Engineer: How does a small helical protein cover an oily patch that has acidic side chains right beside it? That is the problem posed by this site on the UPF0223 protein from Bacillaceae, and we start with an 88-residue minibinder.

The target sequence: MNFQFPIDLDWSTDEIVKVVECLDLIEKAYHQSVEANAILDKYRAFKTVVPSLGEEKRIGRAFEVDTGYSLYQTIKAARSQPNRKIKMTAH

The starting binder: MLSEEEAREIIRFFAESGREIFLKLLGRAKTVREAEEAFKVYDIMFNMAASLAEAYGVEESDVMKKVNRDYDEAHRMKKEAVRRLRRQ

The predicted pose of the binder on its target:
């Protein structure tokens, strides 16, 4: 049974929290300035749950289809400006 | 920039998804910690919805009134599950 929100109910609740905490910061980056290091910290926790790049891309596309918020672009921006705040722009 | 209508749709998506995930996680919880973590997932997704509502000035919308009612109900459900699990 797949939810529209891109989580996997086979994960433990702790693992789901890590994924949702990351997606929360991705969303916030589209509406306010967010510390790049905070985003990268949550992404690191996300990667302990989703180590596969293929699965990460699937989750990121699913989230972006429903919200317009890009996991990939946000992480890319955060990496290019570590130790600074970033703010994403939706098109 | 989202229209107010588009923002309401995403608010609904976050809140309804959060509620559905919460109900499933709560239903399978076997410990107090699992019940509390199930609600933590919902709380994060509720706050995604509430933050978007604030950003677009629709906190008093019909969508947010329902979102807030569902959140209060979910909090009561979590408290009841915690009480039951503590008796084990």
């Amino acid at each position: 049974m797949n939810f529209q929100f891109p989580i996997d109910l086979d994960w433990s609740t702790d693992e789901i929290v890590k994924v949702v905490e990351c997606l929360d910061l991705i969303e916030k980056a589209y509406h306010q300035s967010v510390e790049a290091n905070a985003i990268l910290d949550k992404y690191r926790a996300f990667k302990t749950v989703v180590p596969s790049l293929g699965e990460e891309k699937r989750i990121g596309r699913a989230f972006e289809v429903d919200t317009g918020y890009s996991l990939y672009q946000t992480i890319k921006a955060a990496r290019s400006q570590p130790n600074r705040k970033i703010k994403m722009t939706a098109h | 920039m989202l229209s107010e209508e588009e923002a309401r749709e995403i608010i609904r998506f976050f809140a309804e998804s959060g509620r559905e995930i919460f109900l499933k996680l709560l239903g399978r919880a076997k410990t107090v910690r699992e019940a509390e973590e199930a609600f933590k997932v919902y709380d994060i997704m509720f706050n995604m919805a509430a933050s978007l509502a604030e950003a677009y000035g629709v906190e008093e919308s019909d969508v947010m009134k329902k979102v807030n009612r569902d959140y209060d109900e979910a909090h009561r459900m979590k408290k009841e599950a915690v009480r039951r699990l503590r008796r084990q």

Analyst: The binder's first two helices face the site. All structures here are modeled, and every verdict on binding is a prediction drawn from them rather than a measurement. Each design is compared with its parent, the best design so far.

Engineer: In helix 1, binder E20 rests against target F3. What does E20L do?

Analyst: Computed binding stays about level, so the parent stands. The leucine finds no lasting partner, and binder Y56 loses touch with target H31. Having an aromatic ring nearby apparently isn't enough to reward a hydrophobic side chain.

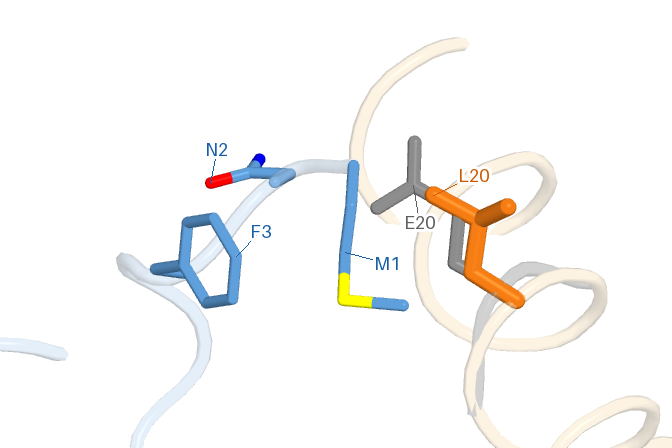
E20L beside target M1, N2 and F3, with the old side chain in gray, the new one in orange and target residues in blue. Only one of the repeated predictions is pictured each time, with dashes for its possible hydrogen bonds; some don't hold up in repeat predictions, and the text doesn't count them.

Engineer: And I21M/M45H? Binder I21 touches target F3, F5 and I7, while M45, in helix 2, meets target F5 and V20.

Analyst: Predicted affinity falls sharply, and no reliable bound arrangement emerges. A polar histidine may suit those nonpolar neighbors poorly, but either mutation could be responsible.

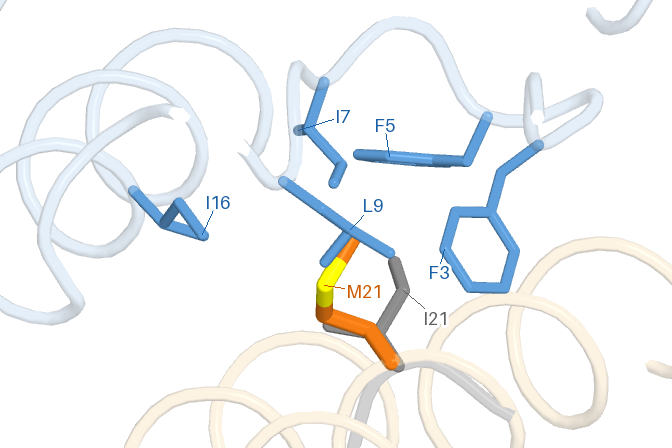
I21M laid onto the parent's pose, with target F3, F5, I7, L9 and I16.

Engineer: Binder F14, in helix 1, sits among target F5, E27, F63 and T67. What about F14Y?

Analyst: Computed binding goes down. Tyrosine keeps target F5, E27 and T67 but loses F63, and binder Y56 parts from target H31. The added hydroxyl may be hard to accommodate without shifting the ring.

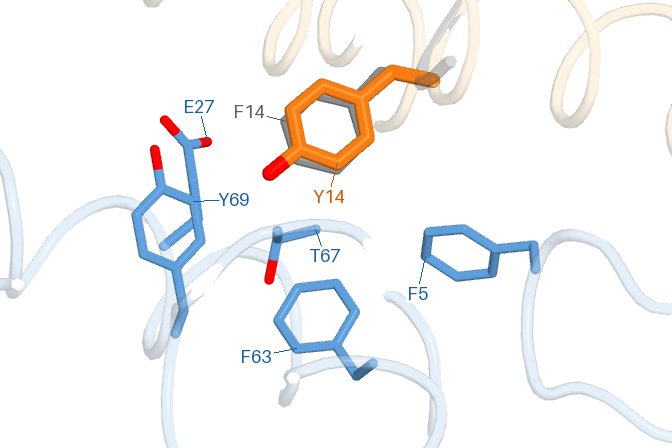
F14Y among target F5, E27, F63, T67 and Y69.

Engineer: How does F14I fare among those same neighbors?

Analyst: It lowers predicted affinity. Isoleucine holds no consistent contact with the target, and binder F13 loses target T67. Hydrophobicity alone seems insufficient, since a short, branched side chain lacks the ring's reach and flat face.

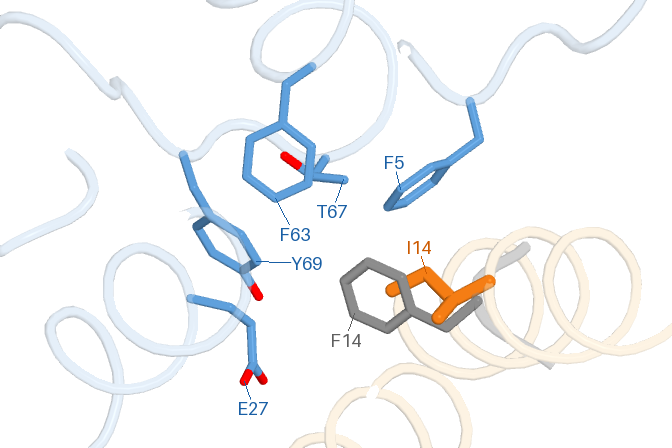
F14I with target F5, E27, F63, T67 and Y69.

Engineer: I10Q/I21V changes two helix 1 isoleucines, one against target T67, the other against target F3, F5 and I7. What happens?

Analyst: There is little change in computed binding, and neither mutation is kept. Binder Q10 hydrogen-bonds to target Y69 and the backbone of target T67, while binder V21 retains target F3 and I7 but gives up F5. A gain may offset a loss, or both may be minor.

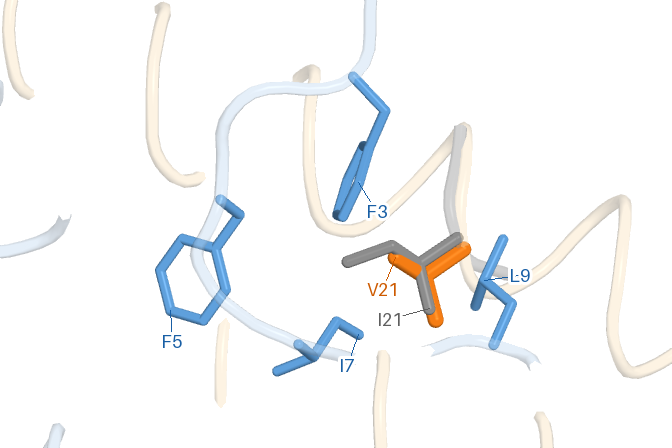
I21V near target F3, I7, F5 and L9.

Engineer: What if F14V replaces the ring that touches target F5, E27, F63 and T67?

Analyst: Predicted affinity falls a long way. Valine has no stable target contact, binder F13 loses target T67, and binder M48 trades target F63 for E27. Binder L52 picks up target E27 and Y69. Valine is smaller than isoleucine, so it probably leaves a larger gap that this rearrangement cannot make up for.

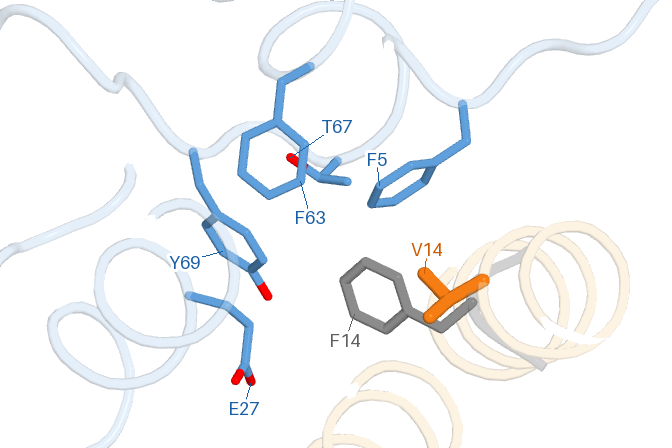
F14V facing target F5, E27, F63, T67 and Y69.

Engineer: Binder K24, in helix 1, lies against target F3 and L9. Does K24M matter?

Analyst: Computed binding is much the same, and the parent stays. Methionine touches only target L9, while binder L25 gains target T13. The lysine's charge seems dispensable here.

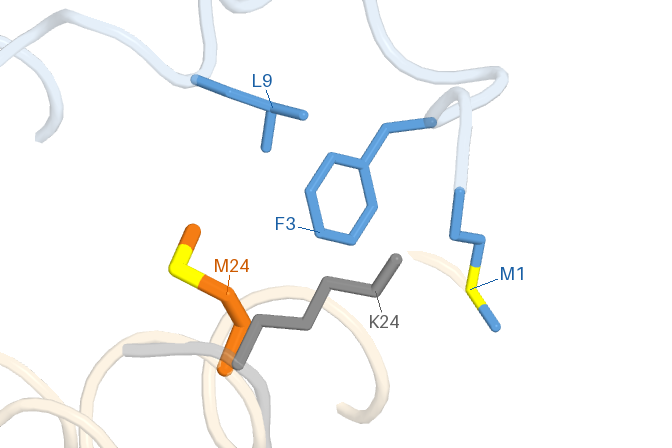
K24M alongside target M1, F3 and L9.

Engineer: Binder E9, early in helix 1, has no regular partner on the target. What comes of E9R?

Analyst: Predicted affinity rises, and this design becomes the parent. The arginine hydrogen-bonds to the backbone of target D66. Its long side chain can donate a hydrogen bond to a carbonyl oxygen, which glutamate cannot, and a positive charge probably suits this acidic surface better.

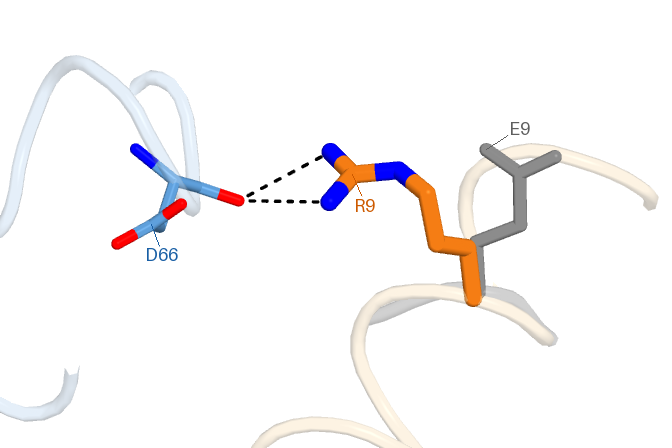
E9R next to target D66.

Engineer: Take M45Q/M48Y, in helix 2. Binder M45 contacts target F5 and V20, and binder M48 contacts target D24 and F63.

Analyst: Computed binding goes down steeply, and the binder can't be placed with confidence. Glutamine brings a polar amide to a nonpolar spot, and tyrosine may be too rigid to substitute for methionine, though the two effects can't be separated.

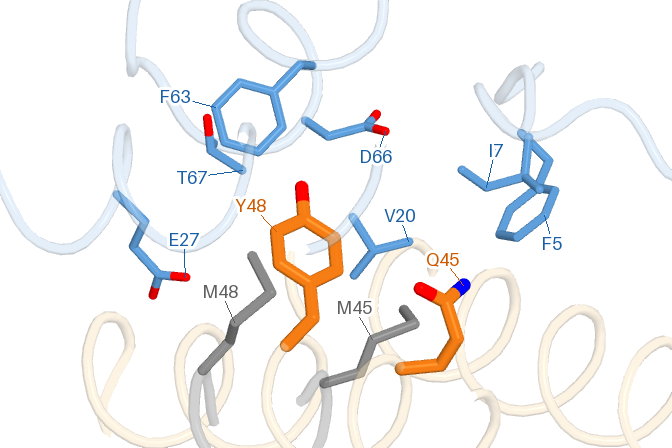
M45Q/M48Y with target F5, I7, V20, E27, F63, D66 and T67.

Engineer: V41L/M48K alters that same M48, along with binder V41, which touches target I16 and V17. How does it compare?

Analyst: Predicted affinity is far below the parent's, with no dependable pose to inspect. Lysine might seem suited to target D24, but partly burying a charge beside target F63 could be costly. Leucine might also crowd the space valine fills.

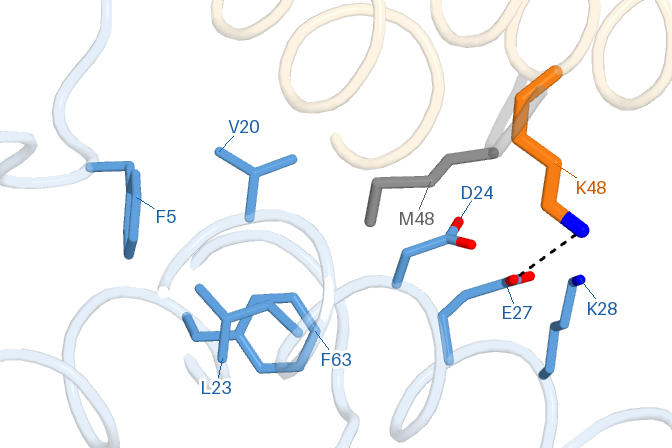
M48K amid target F5, V20, L23, D24, E27, K28 and F63.

Engineer: What about G27E? That helix 1 glycine makes no sustained contact with the target.

Analyst: Computed binding goes up, so G27E joins E9R in the parent. The new glutamate makes no sustained contact either, so the contacts don't explain the gain. One possibility is a steadier helix, since glutamate favors helices more than glycine does.

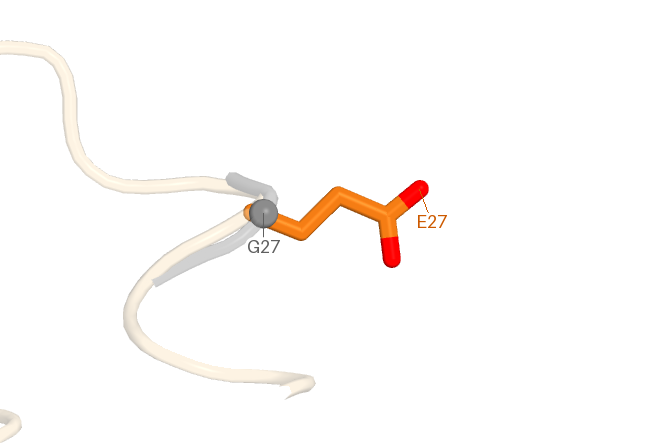
G27E, with no target residue close enough to draw.

Engineer: F14R/E34S replaces the ring beside target F5 and F63, plus a helix 2 glutamate that only grazes target T13. The result?

Analyst: A large fall in predicted affinity, and the bound arrangement becomes uncertain. Given the other substitutions at binder F14, I suspect the charged arginine among aromatic neighbors, but this design doesn't isolate it.

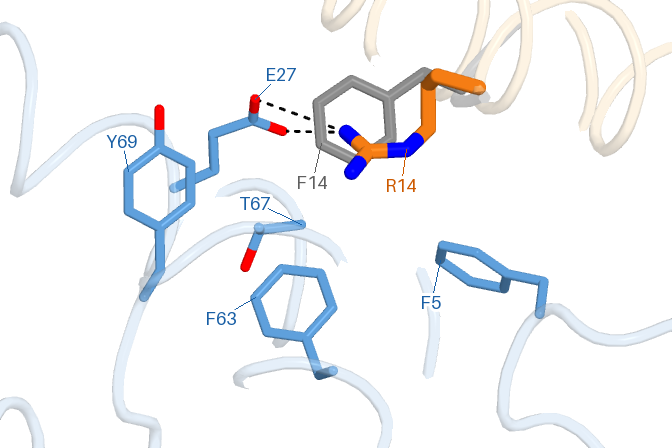
F14R near target F5, E27, F63, T67 and Y69.

Engineer: Binder R28, at the end of helix 1, hydrogen-bonds to the backbone of target L9 and W11. What does R28Q do?

Analyst: Computed binding goes down. Glutamine doesn't engage that loop, and binder V41 loses target V17, although binder E20 gains target F3. Glutamine can donate hydrogen bonds, but probably lacks the reach and spread of arginine's guanidinium group.

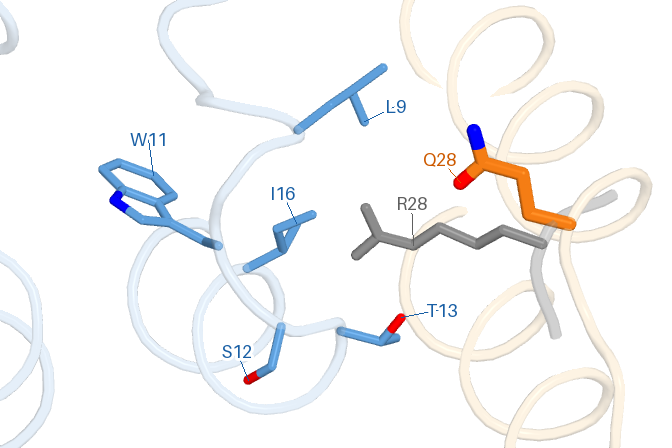
R28Q beside target L9, W11, S12, T13 and I16.

Engineer: In this parent, binder K24 touches just target L9. And if K24A shortens it?

Analyst: Predicted affinity holds roughly steady, and the mutation isn't carried forward. Alanine still meets target L9, and binder E20 gains target F3. With lysine, methionine and alanine faring alike, this position appears tolerant.

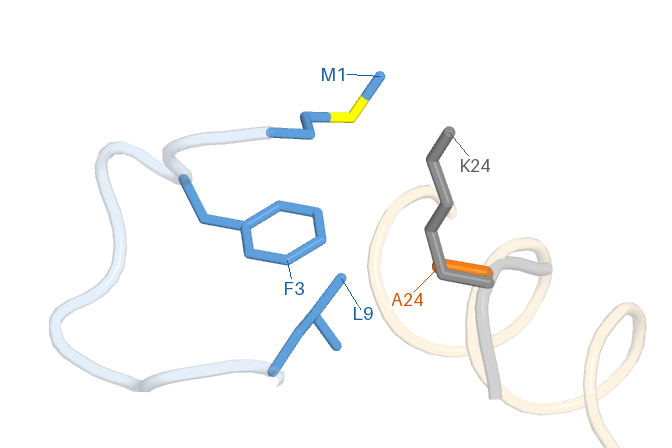
K24A with target M1, F3 and L9.

Engineer: E20K/K40E reverses two charges. Binder E20 only brushes target F3 here, while K40, in helix 2, leans on target V17 and forms a salt bridge with target E21.

Analyst: That pair takes computed binding down heavily. Binder K20 still only brushes target F3. Binder E40 loses the salt bridge and scarcely reaches target V17, which binder V41 also loses. Placing an acid opposite target E21 is the likelier cause, though K40E isn't seen alone.

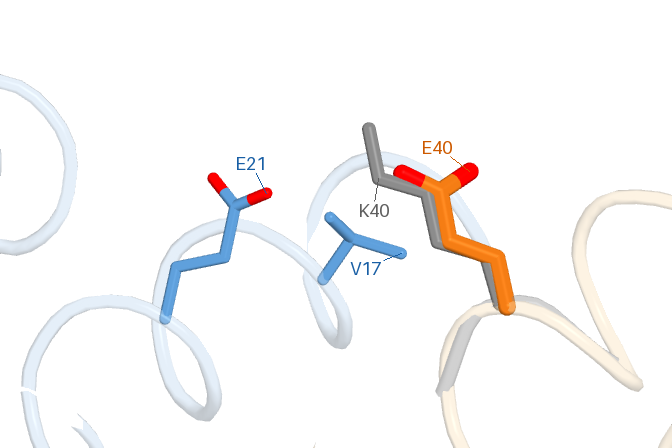
K40E opposite target V17 and E21.

Engineer: How does F14Y behave with E9R and G27E present? The phenylalanine still touches target F5, E27, F63 and T67.

Analyst: Predicted affinity falls here too, and the contact with target F63 again disappears. The same result in two backgrounds strengthens the inference that this pocket prefers a ring without the hydroxyl.

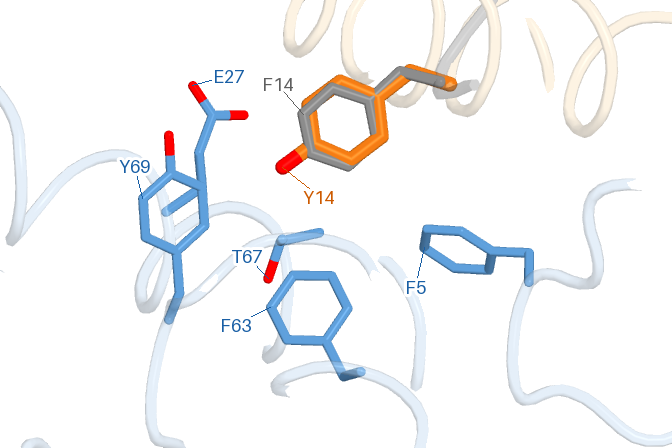
F14Y surrounded by target F5, E27, F63, T67 and Y69.

Engineer: Binder E37, in helix 2, contacts target T13 and sits near the like charge of target D14. What follows from E37H?

Analyst: No clear shift in computed binding, so the glutamate stays. Histidine keeps target T13 and hydrogen-bonds to target D14, and binder F14 gains target Y69. The contacts look more favorable, so they don't account for the flat result. Perhaps water already screens the repulsion.

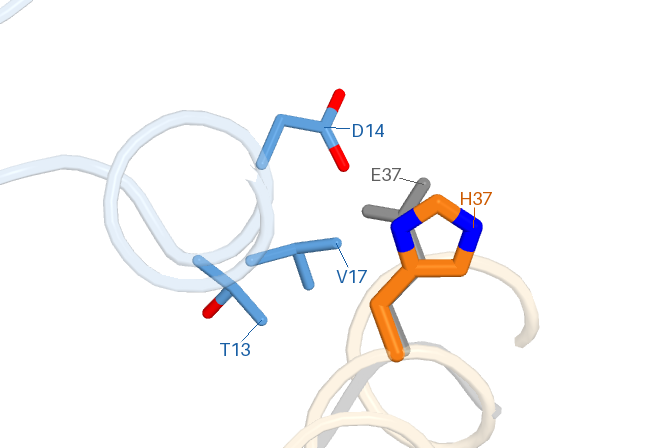
E37H near target T13, D14 and V17.

Engineer: V67A/R84E lies in helix 3, where neither binder residue has a persistent target contact. What is its effect?

Analyst: Predicted affinity rises, and both mutations enter the parent. Neither new residue engages the target, leaving the gain unexplained by contacts. An indirect effect on the binder's fold is possible, and neither mutation can be credited separately.

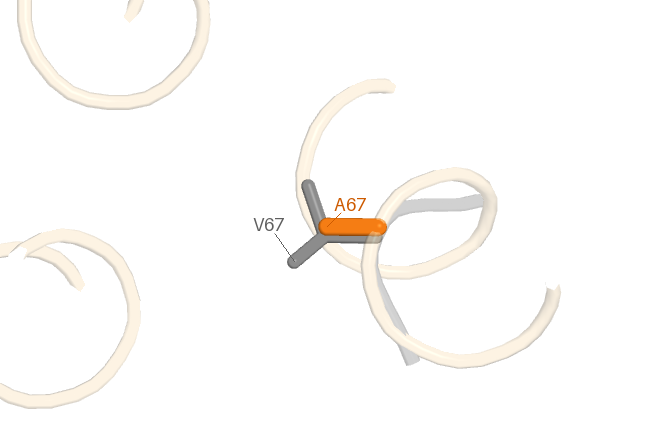
V67A, with no target residue near enough to show.

Engineer: Binder I44, in helix 2, lies across target V20, E21 and D24. What about I44G?

Analyst: Computed binding goes down by a wide margin. Glycine only skims target D24, binder E37 loses target T13, and binder M48 loses target F63. Removing the side chain probably leaves a cavity and may loosen the helix as well.

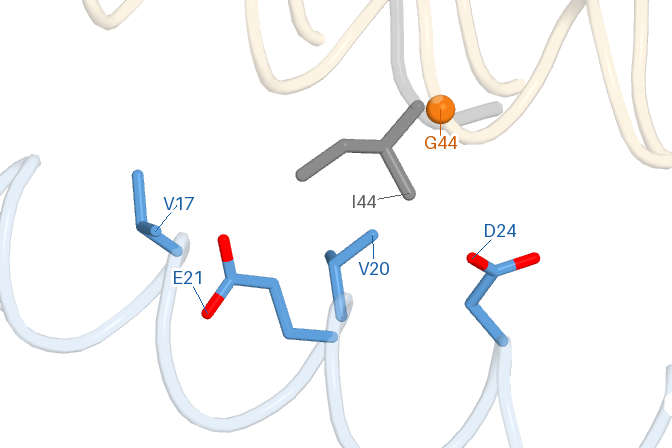
I44G across from target V17, V20, E21 and D24.

Engineer: Which design comes out best overall?

Analyst: The one carrying E9R/G27E/V67A/R84E. Its predicted affinity is far above the starting binder's, and its interface is modeled with confidence.

Its sequence: MLSEEEARRIIRFFAESGREIFLKLLERAKTVREAEEAFKVYDIMFNMAASLAEAYGVEESDVMKKANRDYDEAHRMKKEAVRELRRQ

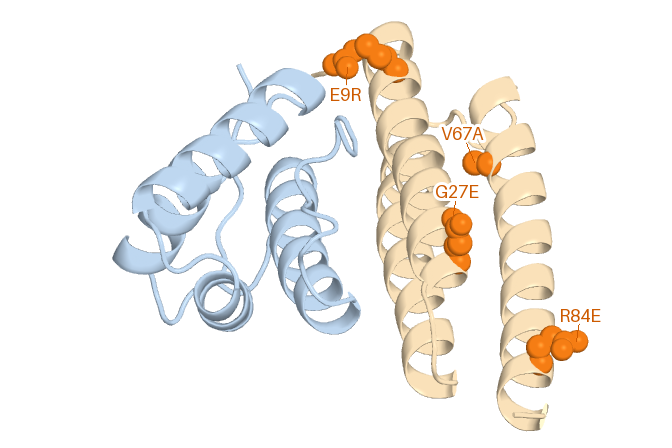
The whole final complex, with the target in pale blue, the binder in pale orange and side chains that differ from the start as orange spheres.

Engineer: So what does this target want from a binder?

Analyst: The predictions favor a closely fitted nonpolar center. Binder position 14 does best with phenylalanine, against target F5 and F63, and position 44 with a substantial side chain such as isoleucine over target V20. Binder F13, I21, L25, V41, M45 and M48 complete that surface, though the evidence for them comes from contacts or paired mutations.

Around that center, they favor long, positive side chains with specific partners: binder R9 at the backbone of target D66, binder R28 at the backbone of target L9 and W11, and probably binder K40 opposite target E21. Binder positions 20, 24 and 37 tolerate the single mutations tried, and changes away from the interface can also raise computed binding.

The things to avoid are shrinking binder F14 or adding a hydroxyl to it, stripping the side chain from I44, and shortening R28. Less certainly, the predictions also argue against polar or charged replacements for binder M45 and M48, and against an acid facing target E21.